Edits to a minibinder against FliH

The target was the bacterial flagellar assembly protein FliH.

Target sequence: MPGTITISTAKPINSVRITKPEAIMPNDYGPDSQTNDRQTRDEKRERKNEISQICQTLGCLVGKLNELYDKVLAENKEEIAKLSVEIARKILVQKVKKGDYEIESIVKEALKNAPTHQDLVVHLNPTDFVQCQKLQQGDAADELAGIKFVSDTNIARAECLLETGKGIIKSLIDEHLEQIGKALEKVE

Starting binder sequence: GFYQEIADYVADRVSEINRKAMKIIPSKFDELAEALGEGDEERAERIIEEIEEEQRKNYREVRSLADI

Modelled complex:
Amino acid sequence: MPGTITISTAKPINSVRITKPEAIMPNDYGPDSQTNDRQTRDEKRERKNEISQICQTLGCLVGKLNELYDKVLAENKEEIAKLSVEIARKILVQKVKKGDYEIESIVKEALKNAPTHQDLVVHLNPTDFVQCQKLQQGDAADELAGIKFVSDTNIARAECLLETGKGIIKSLIDEHLEQIGKALEKVE
Amino acid sequence: GFYQEIADYVADRVSEINRKAMKIIPSKFDELAEALGEGDEERAERIIEEIEEEQRKNYREVRSLADI
Repeated sequence: MPGTITISTAKPINSVRITKPEAIMPNDYGPDSQTNDRQTRDEKRERKNEISQICQTLGCLVGKLNELYDKVLAENKEEIAKLSVEIARKILVQKVKKGDYEIESIVKEALKNAPTHQDLVVHLNPTDFVQCQKLQQGDAADELAGIKFVSDTNIARAECLLETGKGIIKSLIDEHLEQIGKALEKVE
Repeated sequence: GFYQEIADYVADRVSEINRKAMKIIPSKFDELAEALGEGDEERAERIIEEIEEEQRKNYREVRSLADI
């Protein structure tokens, strides 16, 4: 359509339209006056310079808008990720206080990261230790077979520390929250 | 597991809230580009304020998940 300038980009803001038909429409560009050819040529050059400057200004504006858009989205993602970790922490703390967790599931999950189940020593909070000893004697004994549990007052409830022949595996609340925060920052 | 279930719960609730913002904010930026192209400074300022209010609204809604 006459009178419209569109500047396109591959960014989220991909075009800006300027509606000034008189400033955009080419008319009288060709030399049609026979009285002063130099004056007409100077007028064409001034108009070409004005169009070039307008295009540069529009390109700068689109660039600044895309920068603002990217900044708004980046700040939003970071702030929401931090807040999400705070929410997860509150939920975790409440569930642990109520005993609303199964320590056997936490231990089983940590065991998936162990290179072998032979000669494993699992450190647990005294409360969780009692529960795991009870389960070794019951129906879940085969999944916990061969594991030595140790009561350790330095381990919080719902946490565990696995000693293996190749090193130590930790399932700690703060480390789980850190991983949650990192995962949430990467999600689109 | 226990930790993964909590992670999934939080991610799901936050994603529901964020989905609204992810449609509204880009649309407001399209409106902003149009207002600037028309030289309508007053409308452009209103749209910027609307973008900022949408960000604050989204943050408050996510924060409300901690008020269990």

All structures and changes in binding described here are a computational model's predictions, not experimental observations.

Trial 1. Ile25, in the binder's first helix, was changed to Tyr, and the result was predicted to bind worse than the starting design. Ile25 had only grazed the target's Val72. The larger ring rested against that valine, but the neighbouring binder residue, Pro26, lost its contact with target Tyr69, which may have outweighed the gain. The starting design remained the template, the best design so far and the basis for the next trial.

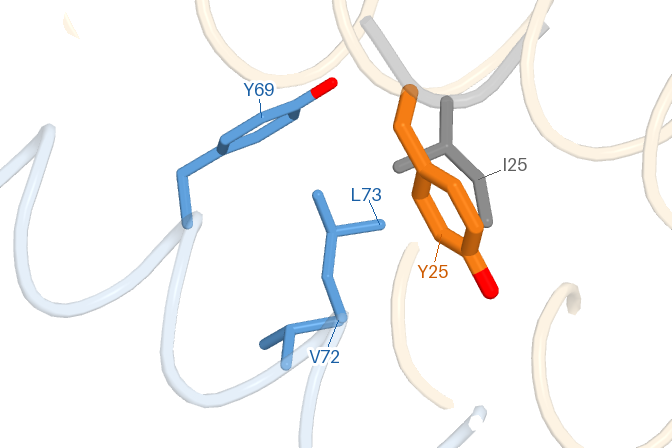
Binder Ile25 to Tyr, with the old side chain in gray, the new one in orange and target Tyr69, Val72 and Leu73 in blue. Each close-up shows one of several predicted models, with close polar atoms joined by dashes; the text counts only contacts that most of the models share.

Trial 2. Two first-helix edits, Ala11 to Glu and Phe29 to Tyr, together came out far behind the template in the prediction. Glu11 lay against target Leu184, which alanine had hardly reached. Phe29 had contacted target Ile13, Leu68 and Tyr69, and of these Tyr29 lost Leu68. Binder Ala33 also gained target Ile13, while Pro26 parted from target Tyr69. This trial alone could not divide the cost between the edits, and neither was kept.

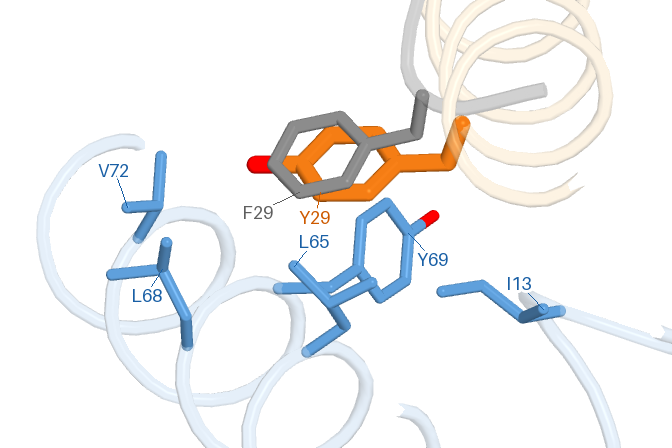
Binder Phe29 to Tyr, with target Ile13, Leu65, Leu68, Tyr69 and Val72.

Trial 3. The binder edit Phe29 to Leu was predicted to be strongly deleterious. Leucine still met target Tyr69 but no longer reached Ile13 or Leu68. Hydrophobic character alone was apparently not enough at a site where the broad phenyl ring had bridged a loop and a helix of the target. The template was unchanged.

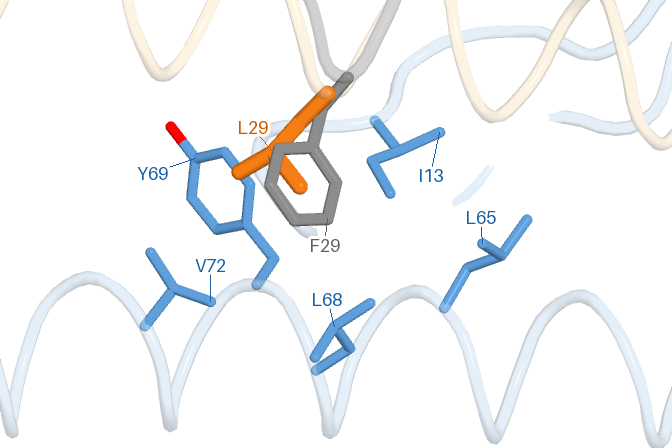
Binder Phe29 to Leu, among target Ile13, Leu65, Leu68, Tyr69 and Val72.

Trial 4. Phe29 to Tyr, this time alone, left the design far less likely to bind, by the model. Tyr29 retained only target Tyr69, while binder Met22 lost target Leu73 and binder Pro26 lost Tyr69. Tyrosine adds just a hydroxyl, which probably fitted poorly in this largely nonpolar patch and disturbed the nearby packing. This edit could thus have accounted for the result of trial 2, and Phe29 stayed.

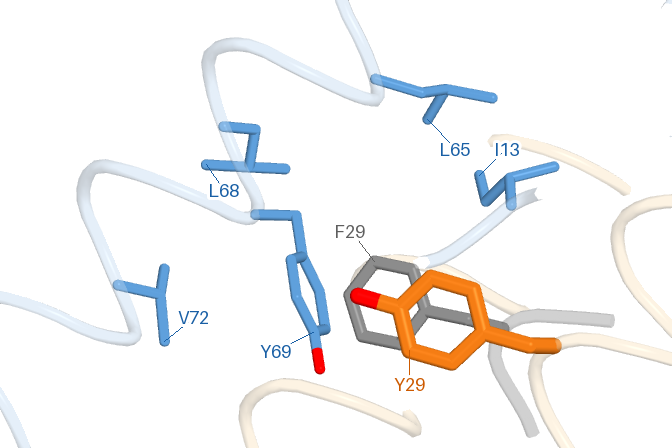
Binder Phe29 to Tyr as a single edit, beside target Ile13, Leu65, Leu68, Tyr69 and Val72.

Trial 5. Near the start of the binder's first helix, Tyr3 to Asp was predicted to be roughly neutral. Tyr3 had nestled against target Leu92, Ile106, Ile173 and His176 and hydrogen-bonded to the backbone of Ala158. Asp3 instead hydrogen-bonded to target His176 and lay against it, Gln179 and Ile180. Binder Ile6 took over the contact with target Ile180 from Ala7, and binder Val10 reached target Leu184. The new arrangement seemed to compensate for the lost ring, but the template kept Tyr3.

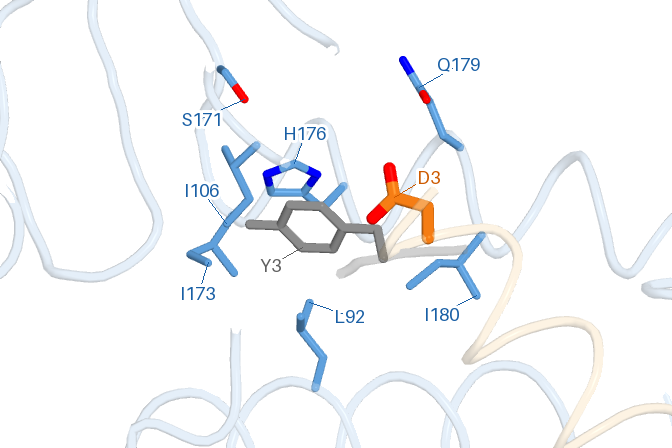
Binder Tyr3 to Asp, with target residues including Leu92, Ile106, Ile173, His176, Gln179 and Ile180.

Trial 6. With Pro26 to Arg in its first helix, the binder came out ahead in the prediction. Proline had touched target Tyr69, and arginine kept that contact while extending to Ile13 in a target loop. Target Asn76 also gained a hydrogen bond from binder Asn18 and a contact with binder Met22. Both the longer reach and the removal of a proline, which interrupts helical hydrogen bonding, may have helped. This design became the template.

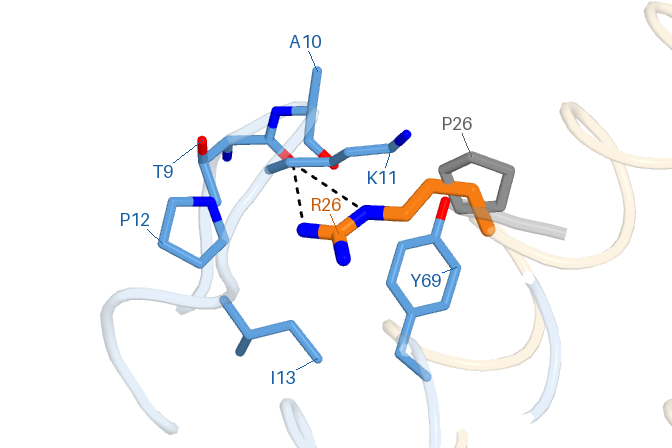
Binder Pro26 to Arg, near target Thr9 through Ile13 and Tyr69.

Trial 7. Tyr9 to Gln, also in the first helix, was predicted to bind about as well as the new template. The tyrosine had leaned on target Ile91, whereas glutamine found no lasting partner. That contact appeared dispensable, perhaps because binder Ile6 also covered Ile91. The edit was not carried forward.

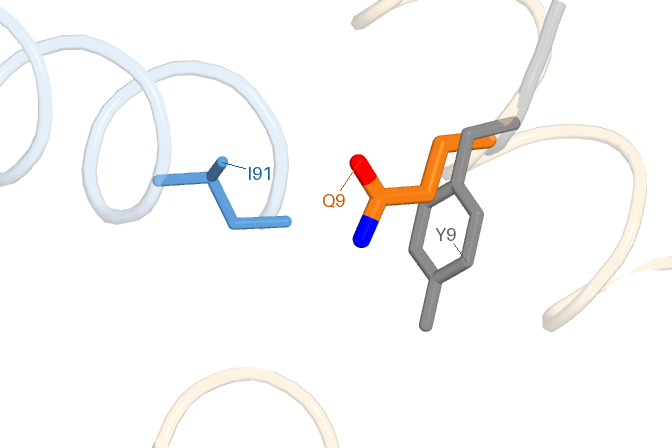
Binder Tyr9 to Gln, next to target Ile91.

Trial 8. The first-helix charge reversal Glu34 to Arg came out about level with the template in the prediction. Glu34 had only brushed target Arg17, and Arg34 made no persistent contact with the target. Elsewhere, binder Ile68 lost target Lys90. Any attraction between the glutamate and Arg17 presumably mattered little, and the template stayed as it was.

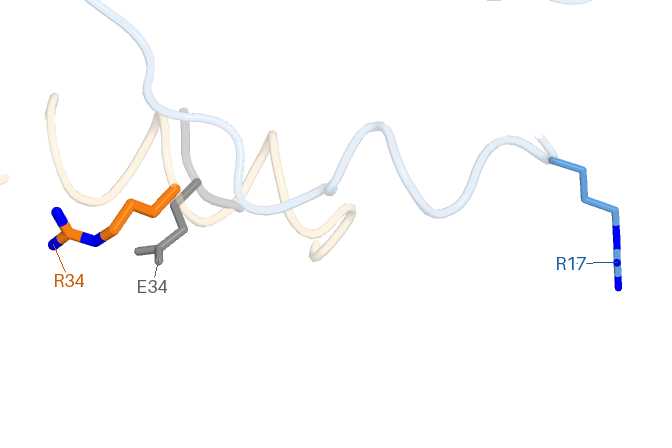
Binder Glu34 to Arg, with target Arg17.

Trial 9. Shortening the binder's Val10 to Ala was predicted to be deleterious. From the first helix, valine had sat against Ser84 and Ala88 on a target helix, while alanine met Ile87 and Ala88. Binder Val14 picked up target Ser84, binder Asn18 reached target Ile80, and binder Arg63 formed a salt bridge with target Glu86. These additions apparently did not make up for the lost hydrophobic bulk, and Val10 was retained.

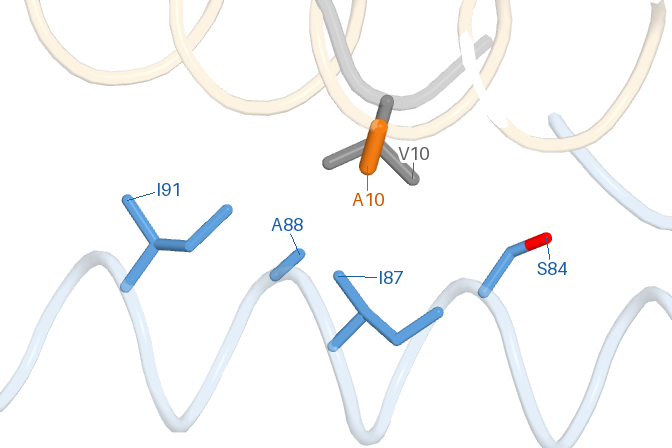
Binder Val10 to Ala, facing target Ser84, Ile87, Ala88 and Ile91.

Trial 10. The design carrying Phe29 to Trp was predicted to bind worse. In the template, Phe29 contacted target Ile13, Leu68, Tyr69 and Val72, and tryptophan exchanged Val72 for the target's Leu65. Binder Arg26 lost target Tyr69, and target Asn76 lost both its contact with binder Met22 and its hydrogen bond with binder Asn58. The bulkier ring may have filled the patch at the price of displacing its neighbours. The edit was dropped.

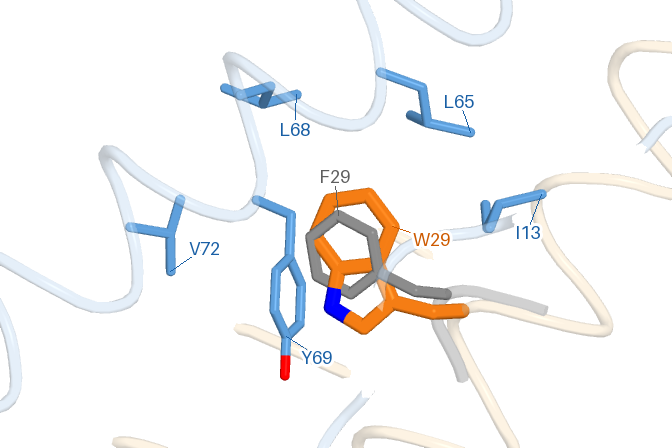
Binder Phe29 to Trp, amid target Ile13, Leu65, Leu68, Tyr69 and Val72.

Trial 11. After Arg26 to Lys, the binder was about as likely to bind as before, by the model. Lysine kept target Tyr69 and traded Ile13 for the adjacent Pro12, touching that residue and hydrogen-bonding to its backbone. Either long, positively charged side chain seemed able to span the gap between Tyr69 and the target loop. Arg26 remained in the template.

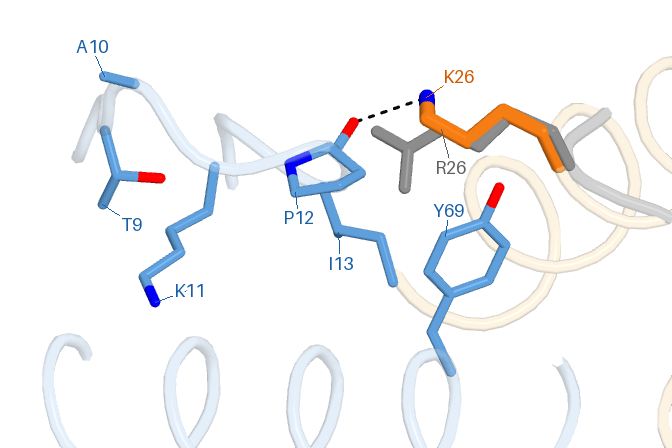
Binder Arg26 to Lys, beside target Thr9 through Ile13 and Tyr69.

Trial 12. In the binder's second helix, Ile48 to Lys was predicted to be beneficial. Neither side chain had a stable contact with the target, and the only change at the interface was that binder Ile68 left target Lys90. The contacts did not explain the improvement. Lys48 joined Arg26 in the template.

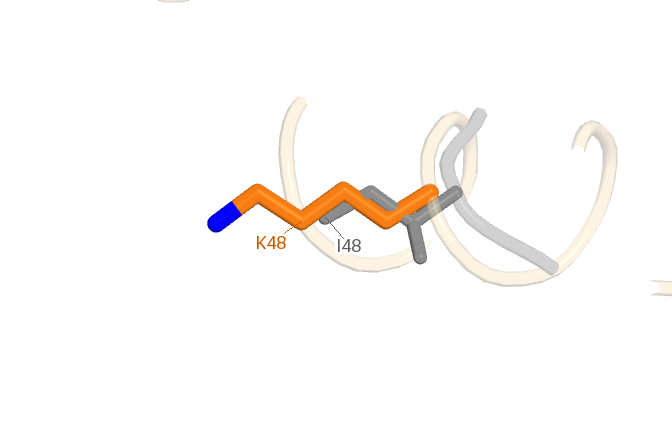
Binder Ile48 to Lys, with no target residue near enough to be drawn.

Trial 13. Tyr3 to Val put the binder behind the template in the prediction. Valine kept target Leu92, Ile173 and His176 and added Leu177, but it gave up Ile106 and the hydrogen bond to the Ala158 backbone. Since aspartate had made a hydrogen bond of its own and been tolerated, a polar anchor may have mattered here more than a purely hydrophobic side chain. Tyr3 was kept.

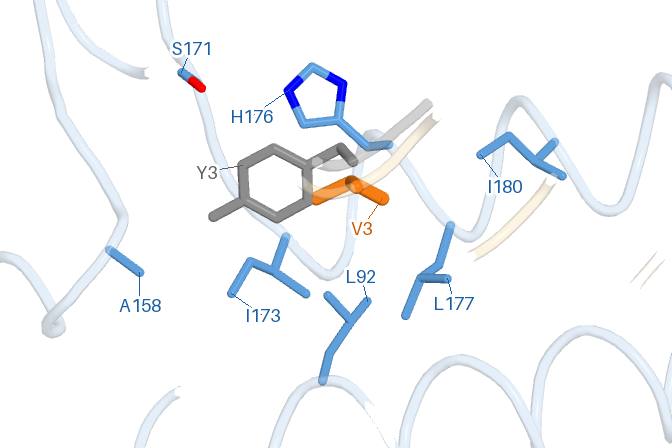
Binder Tyr3 to Val, with target residues including Leu92, Ala158, Ile173, His176 and Leu177.

Trial 14. Ala11 to Ser in the first helix and Tyr59 to Phe in the second gave a design predicted to bind better. Ser11, like alanine, only skimmed target Leu184. Tyr59 had contacted target Leu83 alone, whereas Phe59 lay along Asn76, Glu79, Ile80 and Leu83. Binder Val14 and Asn18 also closed onto target Ile80. Losing the hydroxyl plausibly let the ring settle closer to the target helix, although neither edit was tested separately. Both entered the template.

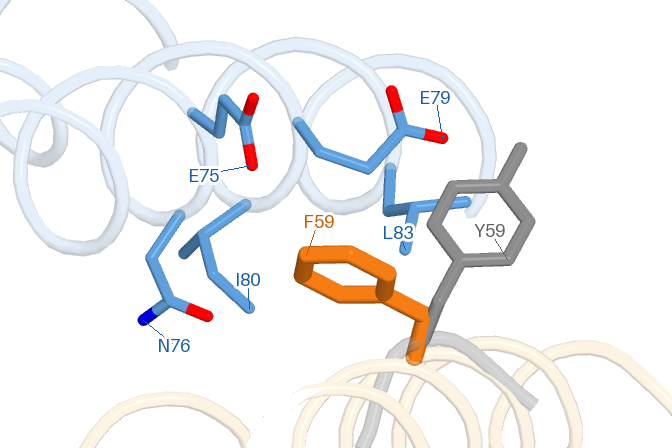
Binder Tyr59 to Phe, alongside target Glu75, Asn76, Glu79, Ile80 and Leu83.

Trial 15. Ala33 to Ile in the first helix, combined with Gln55 to His in the second, made binding less likely, by the model. Ala33 had been at the fringe of target Ser15, Val16 and Leu65, and Ile33 made firmer contact with that leucine. Gln55 had rested on target Val72, but His55 instead met target Gly3 and Ile5, hydrogen-bonding to the Gly3 backbone. Binder Lys48 touched and hydrogen-bonded to target Thr9, and binder Ile51 met target Ile7. Meanwhile, binder Arg26 lost a hydrogen bond it had been making to the target's Pro12 backbone, and Phe29 lost target Ile13. Engaging the target's N-terminal stretch may have disrupted more useful contacts, but the cost could not be assigned to either edit. Both were discarded.

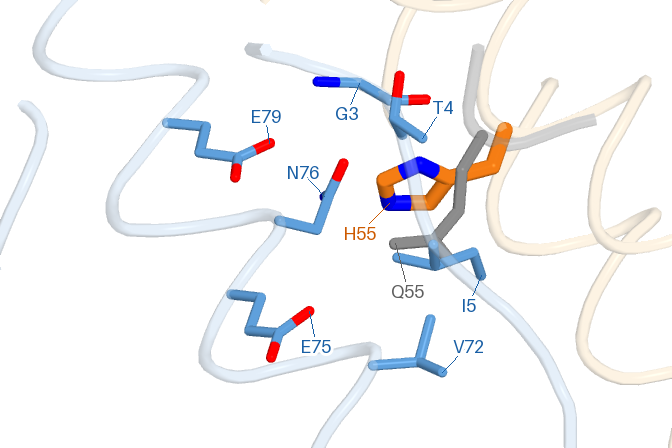
Binder Gln55 to His, with target Gly3, Thr4, Ile5, Val72, Glu75, Asn76 and Glu79.

The best design overall was the template from trial 14, carrying Ala11 to Ser, Pro26 to Arg, Ile48 to Lys and Tyr59 to Phe. It was predicted to bind far better than the starting design, and its interface was modelled with confidence.

Final binder sequence: GFYQEIADYVSDRVSEINRKAMKIIRSKFDELAEALGEGDEERAERIKEEIEEEQRKNFREVRSLADI

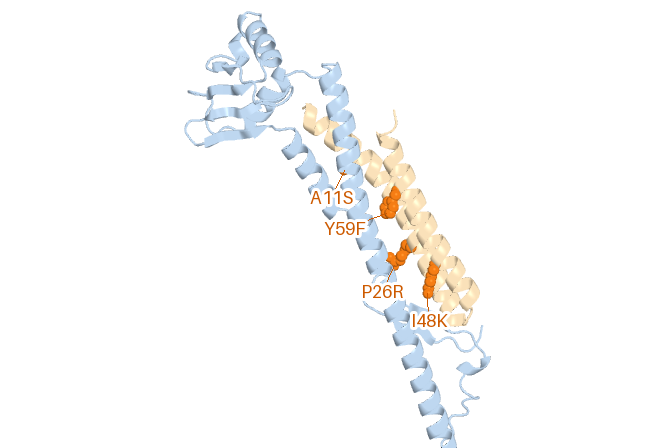
The final complex, with the target in pale blue, the binder in pale orange and the side chains that differ from the start as orange spheres.

The predictions favored a long, mostly hydrophobic binder face laid along FliH's helices. At one end, binder Phe2, Tyr3 and Ile6 gathered around target Leu92, with Val10 against Ser84, Ile87 and Ala88. In the middle, binder Phe59 and Val62 covered target Ile80 and Leu83, while binder Asn18 and Asn58 hydrogen-bonded to target Asn76 and Arg63 paired with target Glu79. At the other end, binder Phe29 bridged target Ile13, Leu68, Tyr69 and Val72, and binder Leu32 and Leu36 covered target Leu65.

Among the binder positions tested, the model preferred phenylalanine at 29, a long basic residue over proline at 26, valine over alanine at 10, and a side chain able to hydrogen-bond at 3. It also favored Phe59 together with Ser11, and Lys48 for reasons the contacts did not reveal. Positions 9 and 34 tolerated the edits tried. The changes to avoid, by these predictions, were above all Leu or Tyr at 29, then Trp at 29, Tyr at 25, Ala at 10, Val at 3, and Ile33 paired with His55. Added contacts alone did not ensure better predicted binding, particularly when those around binder positions 26 and 29 were lost.